Student: How does a binder grip a surface where small hydrophobic patches lie among many acidic side chains? The target is a carrier domain-containing protein, possibly just one domain of it, and the binder is a helical miniprotein of 94 residues.

Target: MRDEVRAFVLAQLQDMNYDVEGVDDQTTLGPAGVDLESLALADLSVRVEDRFGVRFSDDESEQLALMTVGEFTAEVAGRVAQQV

Starting binder: SSEELLEEFEEFLEKIKNSKFFKEGKEEIKKVSDVKSNPTARVIEKGLRLFLRGMSEEEIEKVLDRFEEELGDYFSEELLKKIREDILEEARNR

A model of the two together, with the target as the first chain:
Amino acid sequence: MRDEVRAFVLAQLQDMNYDVEGVDDQTTLGPAGVDLESLALADLSVRVEDRFGVRFSDDESEQLALMTVGEFTAEVAGRVAQQV
Amino acid sequence: SSEELLEEFEEFLEKIKNSKFFKEGKEEIKKVSDVKSNPTARVIEKGLRLFLRGMSEEEIEKVLDRFEEELGDYFSEELLKKIREDILEEARNR
Repeated sequence: MRDEVRAFVLAQLQDMNYDVEGVDDQTTLGPAGVDLESLALADLSVRVEDRFGVRFSDDESEQLALMTVGEFTAEVAGRVAQQV
Repeated sequence: SSEELLEEFEEFLEKIKNSKFFKEGKEEIKKVSDVKSNPTARVIEKGLRLFLRGMSEEEIEKVLDRFEEELGDYFSEELLKKIREDILEEARNR
């Protein structure tokens, strides 16, 4: 599940025209890493919610900028496991 | 400053207009009265909330006025009112 979530996330970032070269589990989604801005964070959140059937509150979406790719992937995978 | 805020918001608006999610979903937004029913509306509202975090009610009003001026025609009046009310209510409760 984590590998599927990670692959989806990277594909979405690429689809949103972010450079994913060199991105790994330690790369943050925020300014020190991918540097997702407000709209991109929102877009990614909604894509993940719809793809995996999970929900993020508005507060949780704000926390995405503080997460690494690995942390975000684990969070999504954990929520999917709870649903199944 | 207000000038800097609105300059940043113009960039935000351009990113919405050029995004795949908006180009593909813009004609469907007007058909819904609930943000949660439409992925494009969900992205836009969530993005607005993130952009406006920490701003005063006055700054929020200016930004939402610009938003409605530029993109309001894609939304029903009911949806625009709901978005504005929800964002301002959240700001008052912070």

Tutor: It has to cover nonpolar surface while accommodating carboxylates, which are costly to take out of water. Every structure and binding outcome we discuss is computed rather than measured.

Student: Take Lys46Arg, in the binder's third helix. The lysine touches target Ala42 and Val46, pairs with Glu49, and hydrogen-bonds to Ser61 and the Phe56 backbone.

Tutor: Predicted binding is stronger, so this becomes the baseline, the design that new changes are made on and compared with. Arginine keeps those polar partners, trades packing on target Val46 for Ser61, and adds a hydrogen bond to Ser45. Its broad guanidinium group may help in this setting, though binder Leu50 and Arg94 also gain contacts.

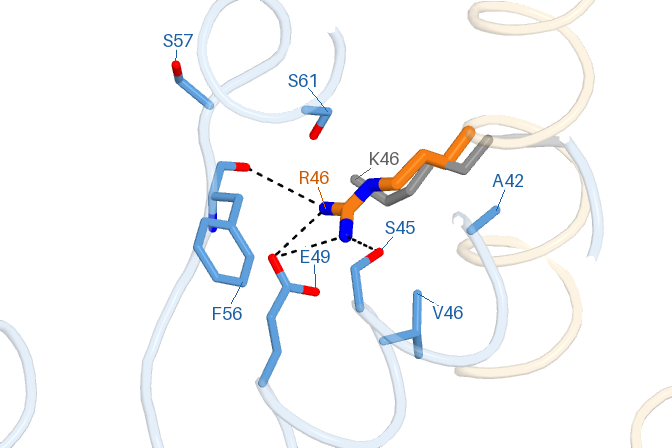
Lys46Arg, with the old side chain gray, the new one orange, and target residues including Ser45, Glu49 and Ser61 blue. Throughout, dashed lines are the polar contacts of just the one model drawn; the text follows the consensus of the predictions, so the two can differ.

Student: What about Val43Thr + Glu45Lys + Ile60Val + Glu90Val? Binder Val43 rests on target Ala42, Asp43 and Val46. Binder Glu45 and Ile60 have no steady target contact, while Glu90, in helix five, lies near target Asp58, Asp59 and Glu62.

Tutor: Together they give a predicted gain, and all four enter the baseline. Thr43 lets go of target Val46, Lys45 pairs with target Asp58, and binder Arg49 gains salt bridges to target Asp59 and Glu62. Neither new valine makes steady contact. Less negative charge facing an acidic patch is a plausible reason, but no single change can take the credit.

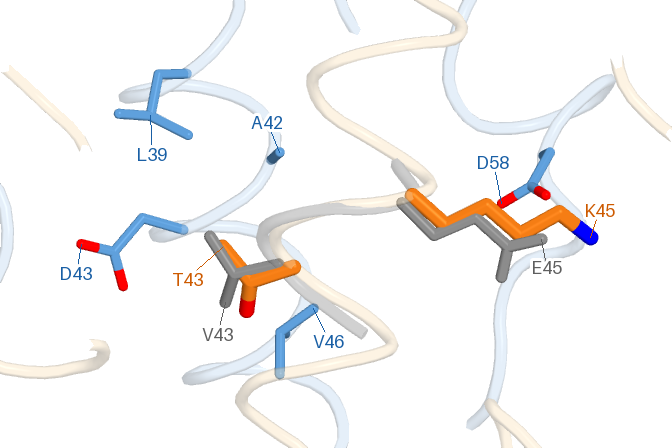
Val43Thr + Glu45Lys beside target Ala42, Asp43, Val46 and Asp58.

Student: How does Phe21Tyr + Thr43His + Leu50Ser + Phe51Ser fare? Phe21 touches target Leu39 and Asp43, and Thr43 touches target Ala42 and Asp43. Leu50 sits against target Ser38, Leu41, Ala42 and Glu62, while Phe51 only grazes that serine.

Tutor: It is predicted to bind far worse. Tyr21 shifts to target Asp43, Val46 and Arg47, and His43 meets target Leu39 and Asp43. Both serines reach only target Ser38, with Ser50 hydrogen-bonding to it. Losing the leucine's broad packing is one likely cost, although the changes are not separated.

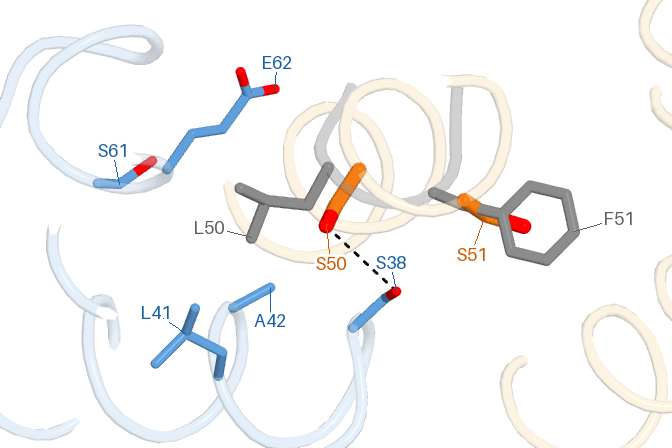
Leu50Ser + Phe51Ser with target Ser38, Leu41, Ala42 and Glu62.

Student: And Lys15Glu? This lysine in helix one lies against target Glu37 and forms a salt bridge with it.

Tutor: Predicted binding is about the same, and the baseline keeps lysine. The glutamate now puts a like charge near target Glu37. Perhaps water screens this pair well enough that its charges matter little.

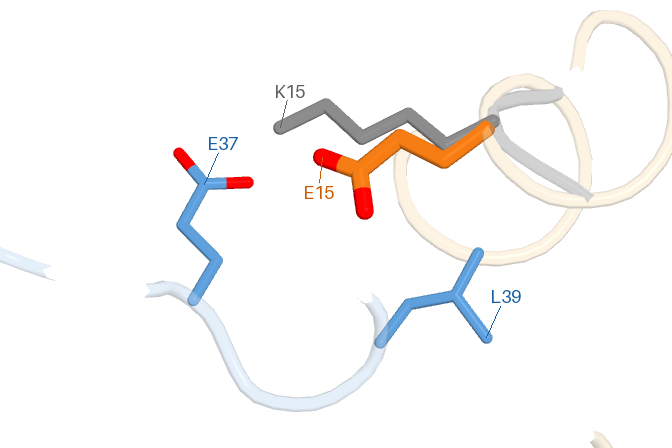
Lys15Glu near target Glu37 and Leu39.

Student: What happens with Arg46Ala? The arginine now touches target Ala42, pairs with Glu49 and Asp58, and hydrogen-bonds to Ser45, Ser61 and the Phe56 backbone.

Tutor: That is a large predicted loss. The binder cannot be placed reliably, so there are no new contacts to describe. A methyl group can make none of those polar interactions, which suggests that they anchor the interface.

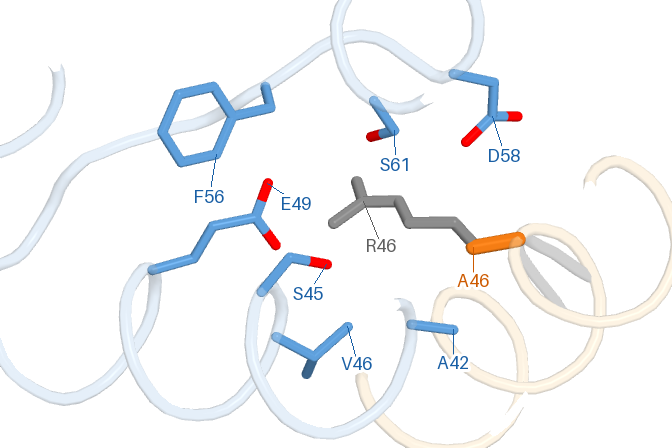
Arg46Ala laid onto the earlier design's pose, with target Ser45, Glu49, Phe56, Asp58 and Ser61.

Student: How about Arg46Gln, starting from that same network?

Tutor: Predicted binding is weaker. Glutamine still lies against target Ala42 and Ser61 but makes none of the salt bridges or hydrogen bonds. Polarity alone seems insufficient, and the site probably needs reach and positive charge.

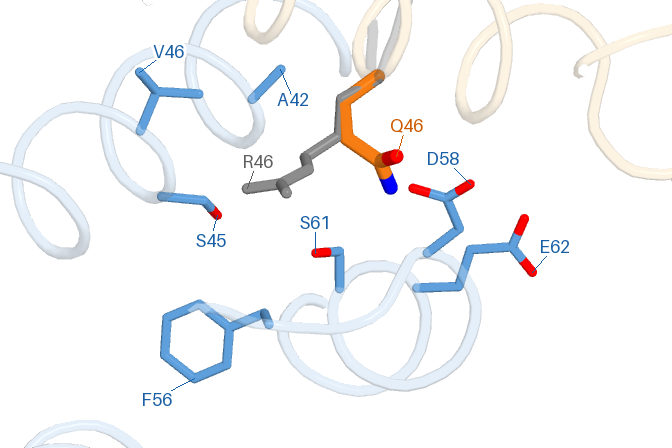
Arg46Gln among target Ala42, Ser45, Asp58 and Ser61.

Student: Consider Arg42Gln + Lys45Arg + Leu50Phe + Arg53Leu. Arg42 lies on target Val46 and pairs with Glu49 and Asp50, close to Arg55. Binder Lys45 pairs with target Asp58, Leu50 occupies its patch around target Leu41, and the loop residue Arg53 brushes target Glu62 and Ala65.

Tutor: This design is a poorer predicted binder. Gln42 keeps target Val46 but loses its salt bridges. Arg45 retains the lysine's partner, Phe50 adds target Ser61 to the leucine's contacts, and Leu53 remains marginal. The lost bridges are a reasonable suspect, though the other changes may contribute.

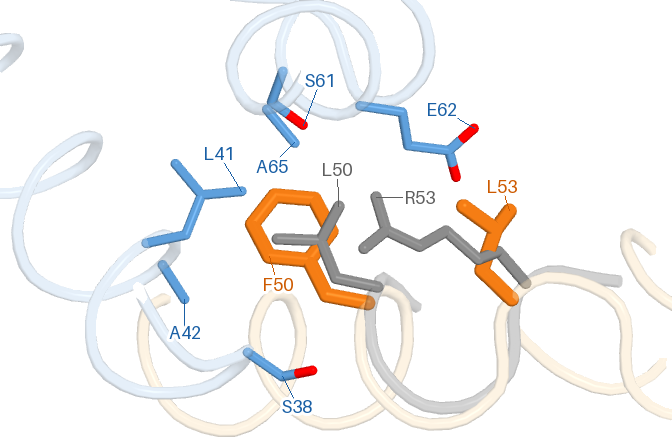
Leu50Phe + Arg53Leu with target Ser38, Leu41, Ser61, Glu62 and Ala65.

Student: What does Arg42Lys do alone, where arginine spans target Glu49 and Asp50?

Tutor: It is computed to be unfavorable. Lysine keeps target Val46 and Glu49 but misses Asp50. The charge is unchanged, so arginine's advantage probably lies in a forked tip that can engage both acids.

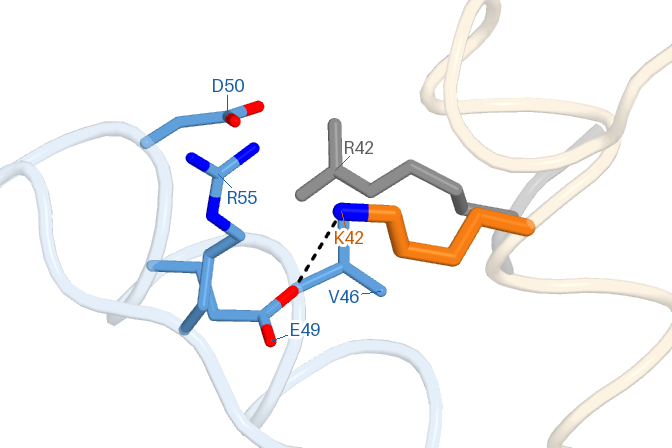
Arg42Lys beside target Val46, Glu49, Asp50 and Arg55.

Student: And Thr43Val, restoring the starting residue? The threonine touches target Ala42 and Asp43.

Tutor: Predicted binding is essentially unchanged, and threonine stays. Valine regains target Val46 to no evident benefit. This suggests that Val43Thr contributes little to the predicted gain of its group.

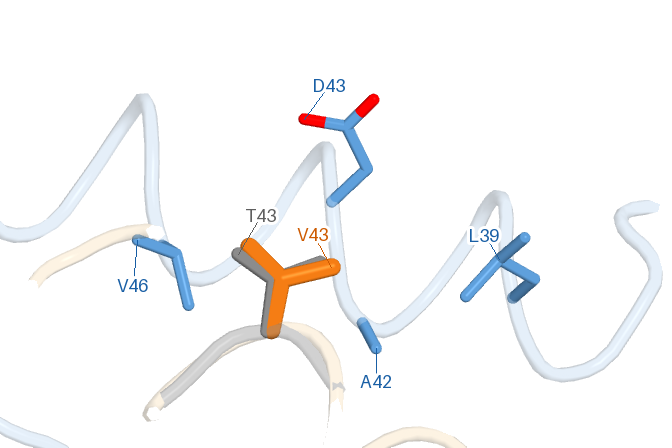
Thr43Val with target Leu39, Ala42, Asp43 and Val46.

Student: What about Ile16Arg? This isoleucine in helix one rests against target Leu39.

Tutor: Predicted binding is much weaker. The arginine pairs with target Asp43 but also approaches the positive Arg47. Binder Phe21 loses target Leu39, and binder Lys15 loses target Glu37. A new salt bridge apparently cannot repay the disruption of the hydrophobic cluster around that leucine.

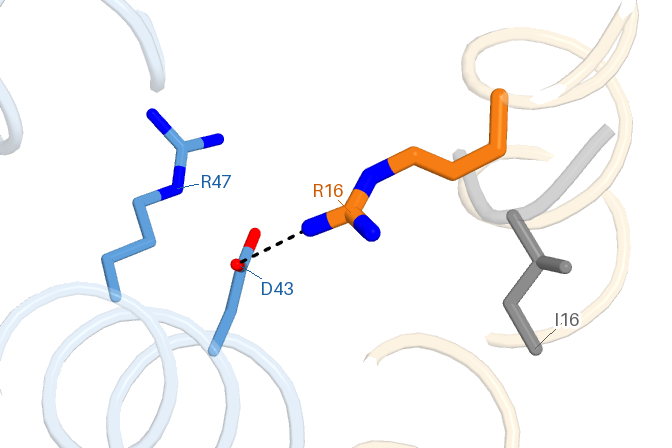
Ile16Arg, with the old binder laid onto the new pose, near target Asp43 and Arg47.

Student: How does Lys15Arg + Thr43Val + Gly47Ile + Leu50Arg do? Lys15 pairs with target Glu37, Thr43 touches target Ala42 and Asp43, Gly47 skims target Ser38 and Ala42, and Leu50 covers its usual patch.

Tutor: The result is a large predicted loss. Arg15 keeps the salt bridge and Val43 adds target Val46. Ile47 reaches target Leu39 while binder Ile16 loses it, and Arg50 holds only target Ser38. Bulk replacing glycine may shift the helices, or charge may suit the leucine's patch poorly. This design cannot distinguish the two.

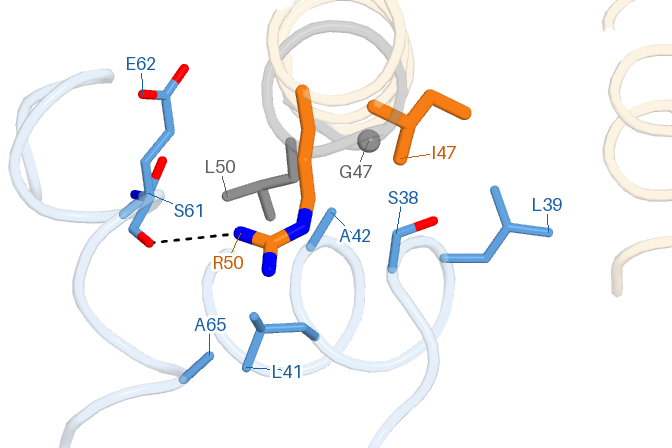
Gly47Ile + Leu50Arg with target Ser38, Leu39, Leu41, Ala42 and Glu62.

Student: What if Arg46Lys puts lysine back into the network around target Ser45, Glu49, Phe56, Asp58 and Ser61?

Tutor: It is computed to be roughly neutral, and arginine stays. Lysine misses target Ser45 but keeps the other polar partners. Arginine's earlier edge therefore seems to depend on the surrounding sequence, and the contacts do not clearly explain why. Either long cation serves here.

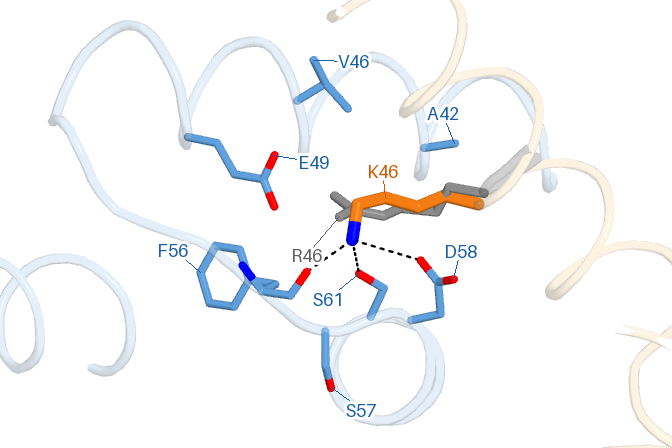
Arg46Lys among target Glu49, Phe56, Asp58 and Ser61.

Student: Take Arg49Ile, also in helix three. The arginine lies against target Asp58 and forms salt bridges with Asp59 and Glu62.

Tutor: This design is predicted to bind better and becomes the baseline. Isoleucine fits against target Asp58 and Glu62, and binder Val90 now reaches that aspartate too. Acidic side chains also offer carbon surface, and compact packing there may be worth more than flexible salt bridges competing with water.

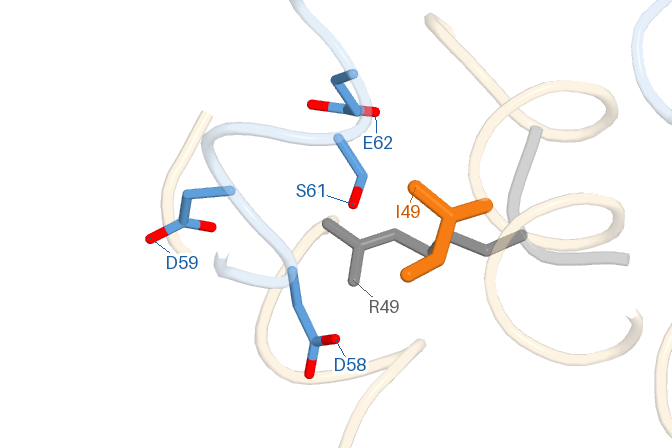
Arg49Ile beside target Asp58, Asp59, Ser61 and Glu62.

Student: And Arg42Asp? The arginine now touches target Val46 and Arg55 while pairing with Glu49 and Asp50.

Tutor: Predicted binding is weaker. Aspartate pairs with target Arg55 but faces the like charge of Glu49 and gives up the arginine's bridges. Binder Arg46 also loses its hydrogen bond to the target Phe56 backbone. As with lysine here, engaging both acids seems to be what counts.

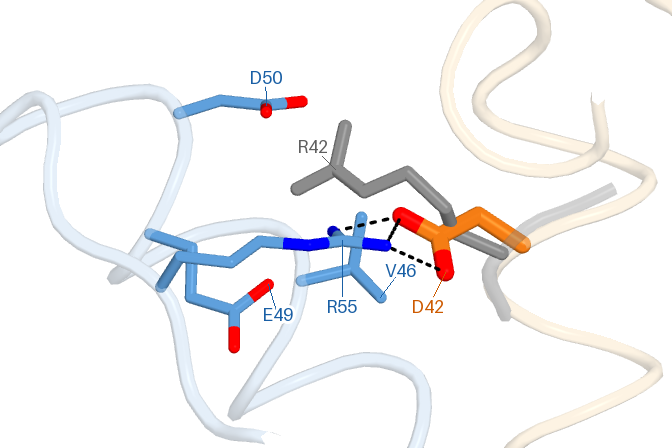
Arg42Asp with target Val46, Glu49, Asp50 and Arg55.

Student: What comes of Phe12Tyr + Arg46Asp + Ile49His + Val90His? Phe12 touches target Leu39, Arg46 holds its network around target Glu49, and Ile49 and Val90 both lie on target Asp58 and Glu62.

Tutor: It is a far poorer predicted binder. Tyr12 keeps target Leu39, His49 keeps its packing and hydrogen-bonds to target Glu62, and His90 retains only target Asp58. Asp46 loses the network and sits near target Glu49 and Asp58. That charge reversal is a likely cause, given the alanine and glutamine results, but it is not isolated.

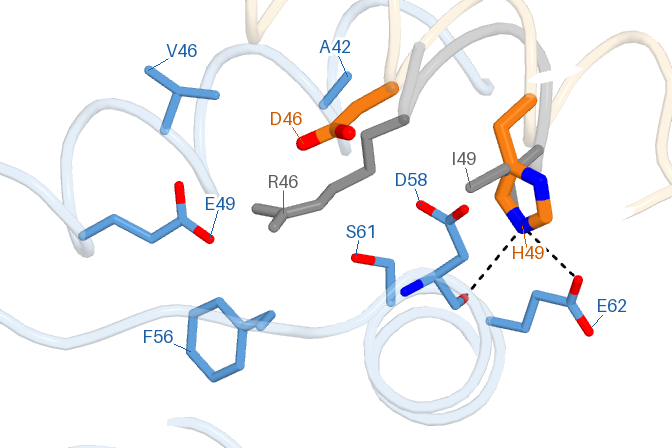
Arg46Asp + Ile49His with target Glu49, Phe56, Asp58, Ser61 and Glu62.

Student: How about Thr43Leu, where threonine rests on target Ala42 and Asp43?

Tutor: There is no clear predicted gain or loss, so threonine remains. Leucine adds target Leu39 and Val46, while binder Arg42 stops packing against target Arg55. As with valine, extra contact brings no evident benefit, so the position appears tolerant.

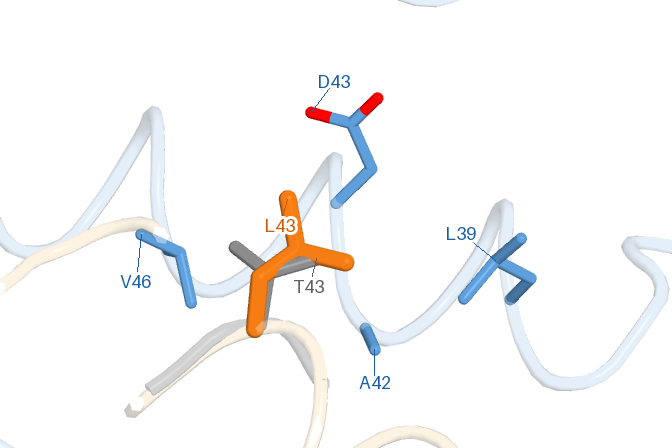
Thr43Leu beside target Leu39, Ala42, Asp43 and Val46.

Student: Which design is best overall?

Tutor: The one carrying Val43Thr + Glu45Lys + Lys46Arg + Arg49Ile + Ile60Val + Glu90Val. It is predicted to bind far better than the start, with a confidently modelled interface.

Its sequence: SSEELLEEFEEFLEKIKNSKFFKEGKEEIKKVSDVKSNPTARTIKRGLILFLRGMSEEEVEKVLDRFEEELGDYFSEELLKKIREDILEVARNR

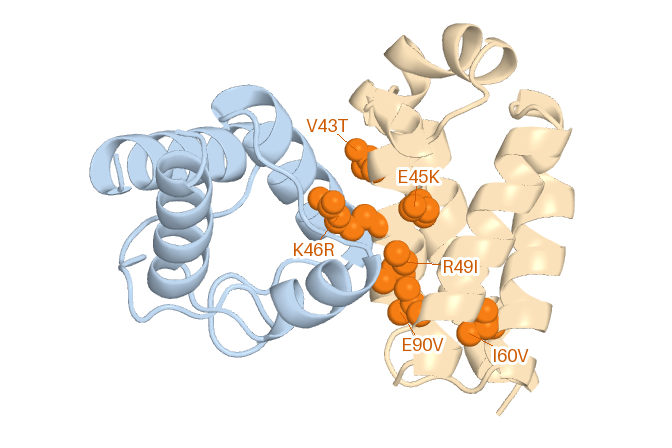
The whole final complex, with the target pale blue, the binder pale orange, and side chains that differ from the start as orange spheres.

Student: So what does this target want from a binder?

Tutor: The predictions favor two precisely placed cations on helix three. One is arginine at binder position 42, spanning target Glu49 and Asp50. The other is arginine or lysine at 46, reaching target Glu49, Ser61 and the Phe56 backbone.

They also favor hydrophobic cover for target Leu39, from binder Ile16 alongside Phe12 and Phe21, and isoleucine over arginine at binder position 49, against target Asp58 and Glu62. Keeping binder Leu50 and Gly47 and removing the acids at 45 and 90 look useful too, though that evidence comes only from combined changes. Binder positions 15 and 43 allow some freedom.

The predictions argue against neutral or acidic replacements at 42 and 46, and against putting charge into the cluster around target Leu39, even when it offers another salt bridge.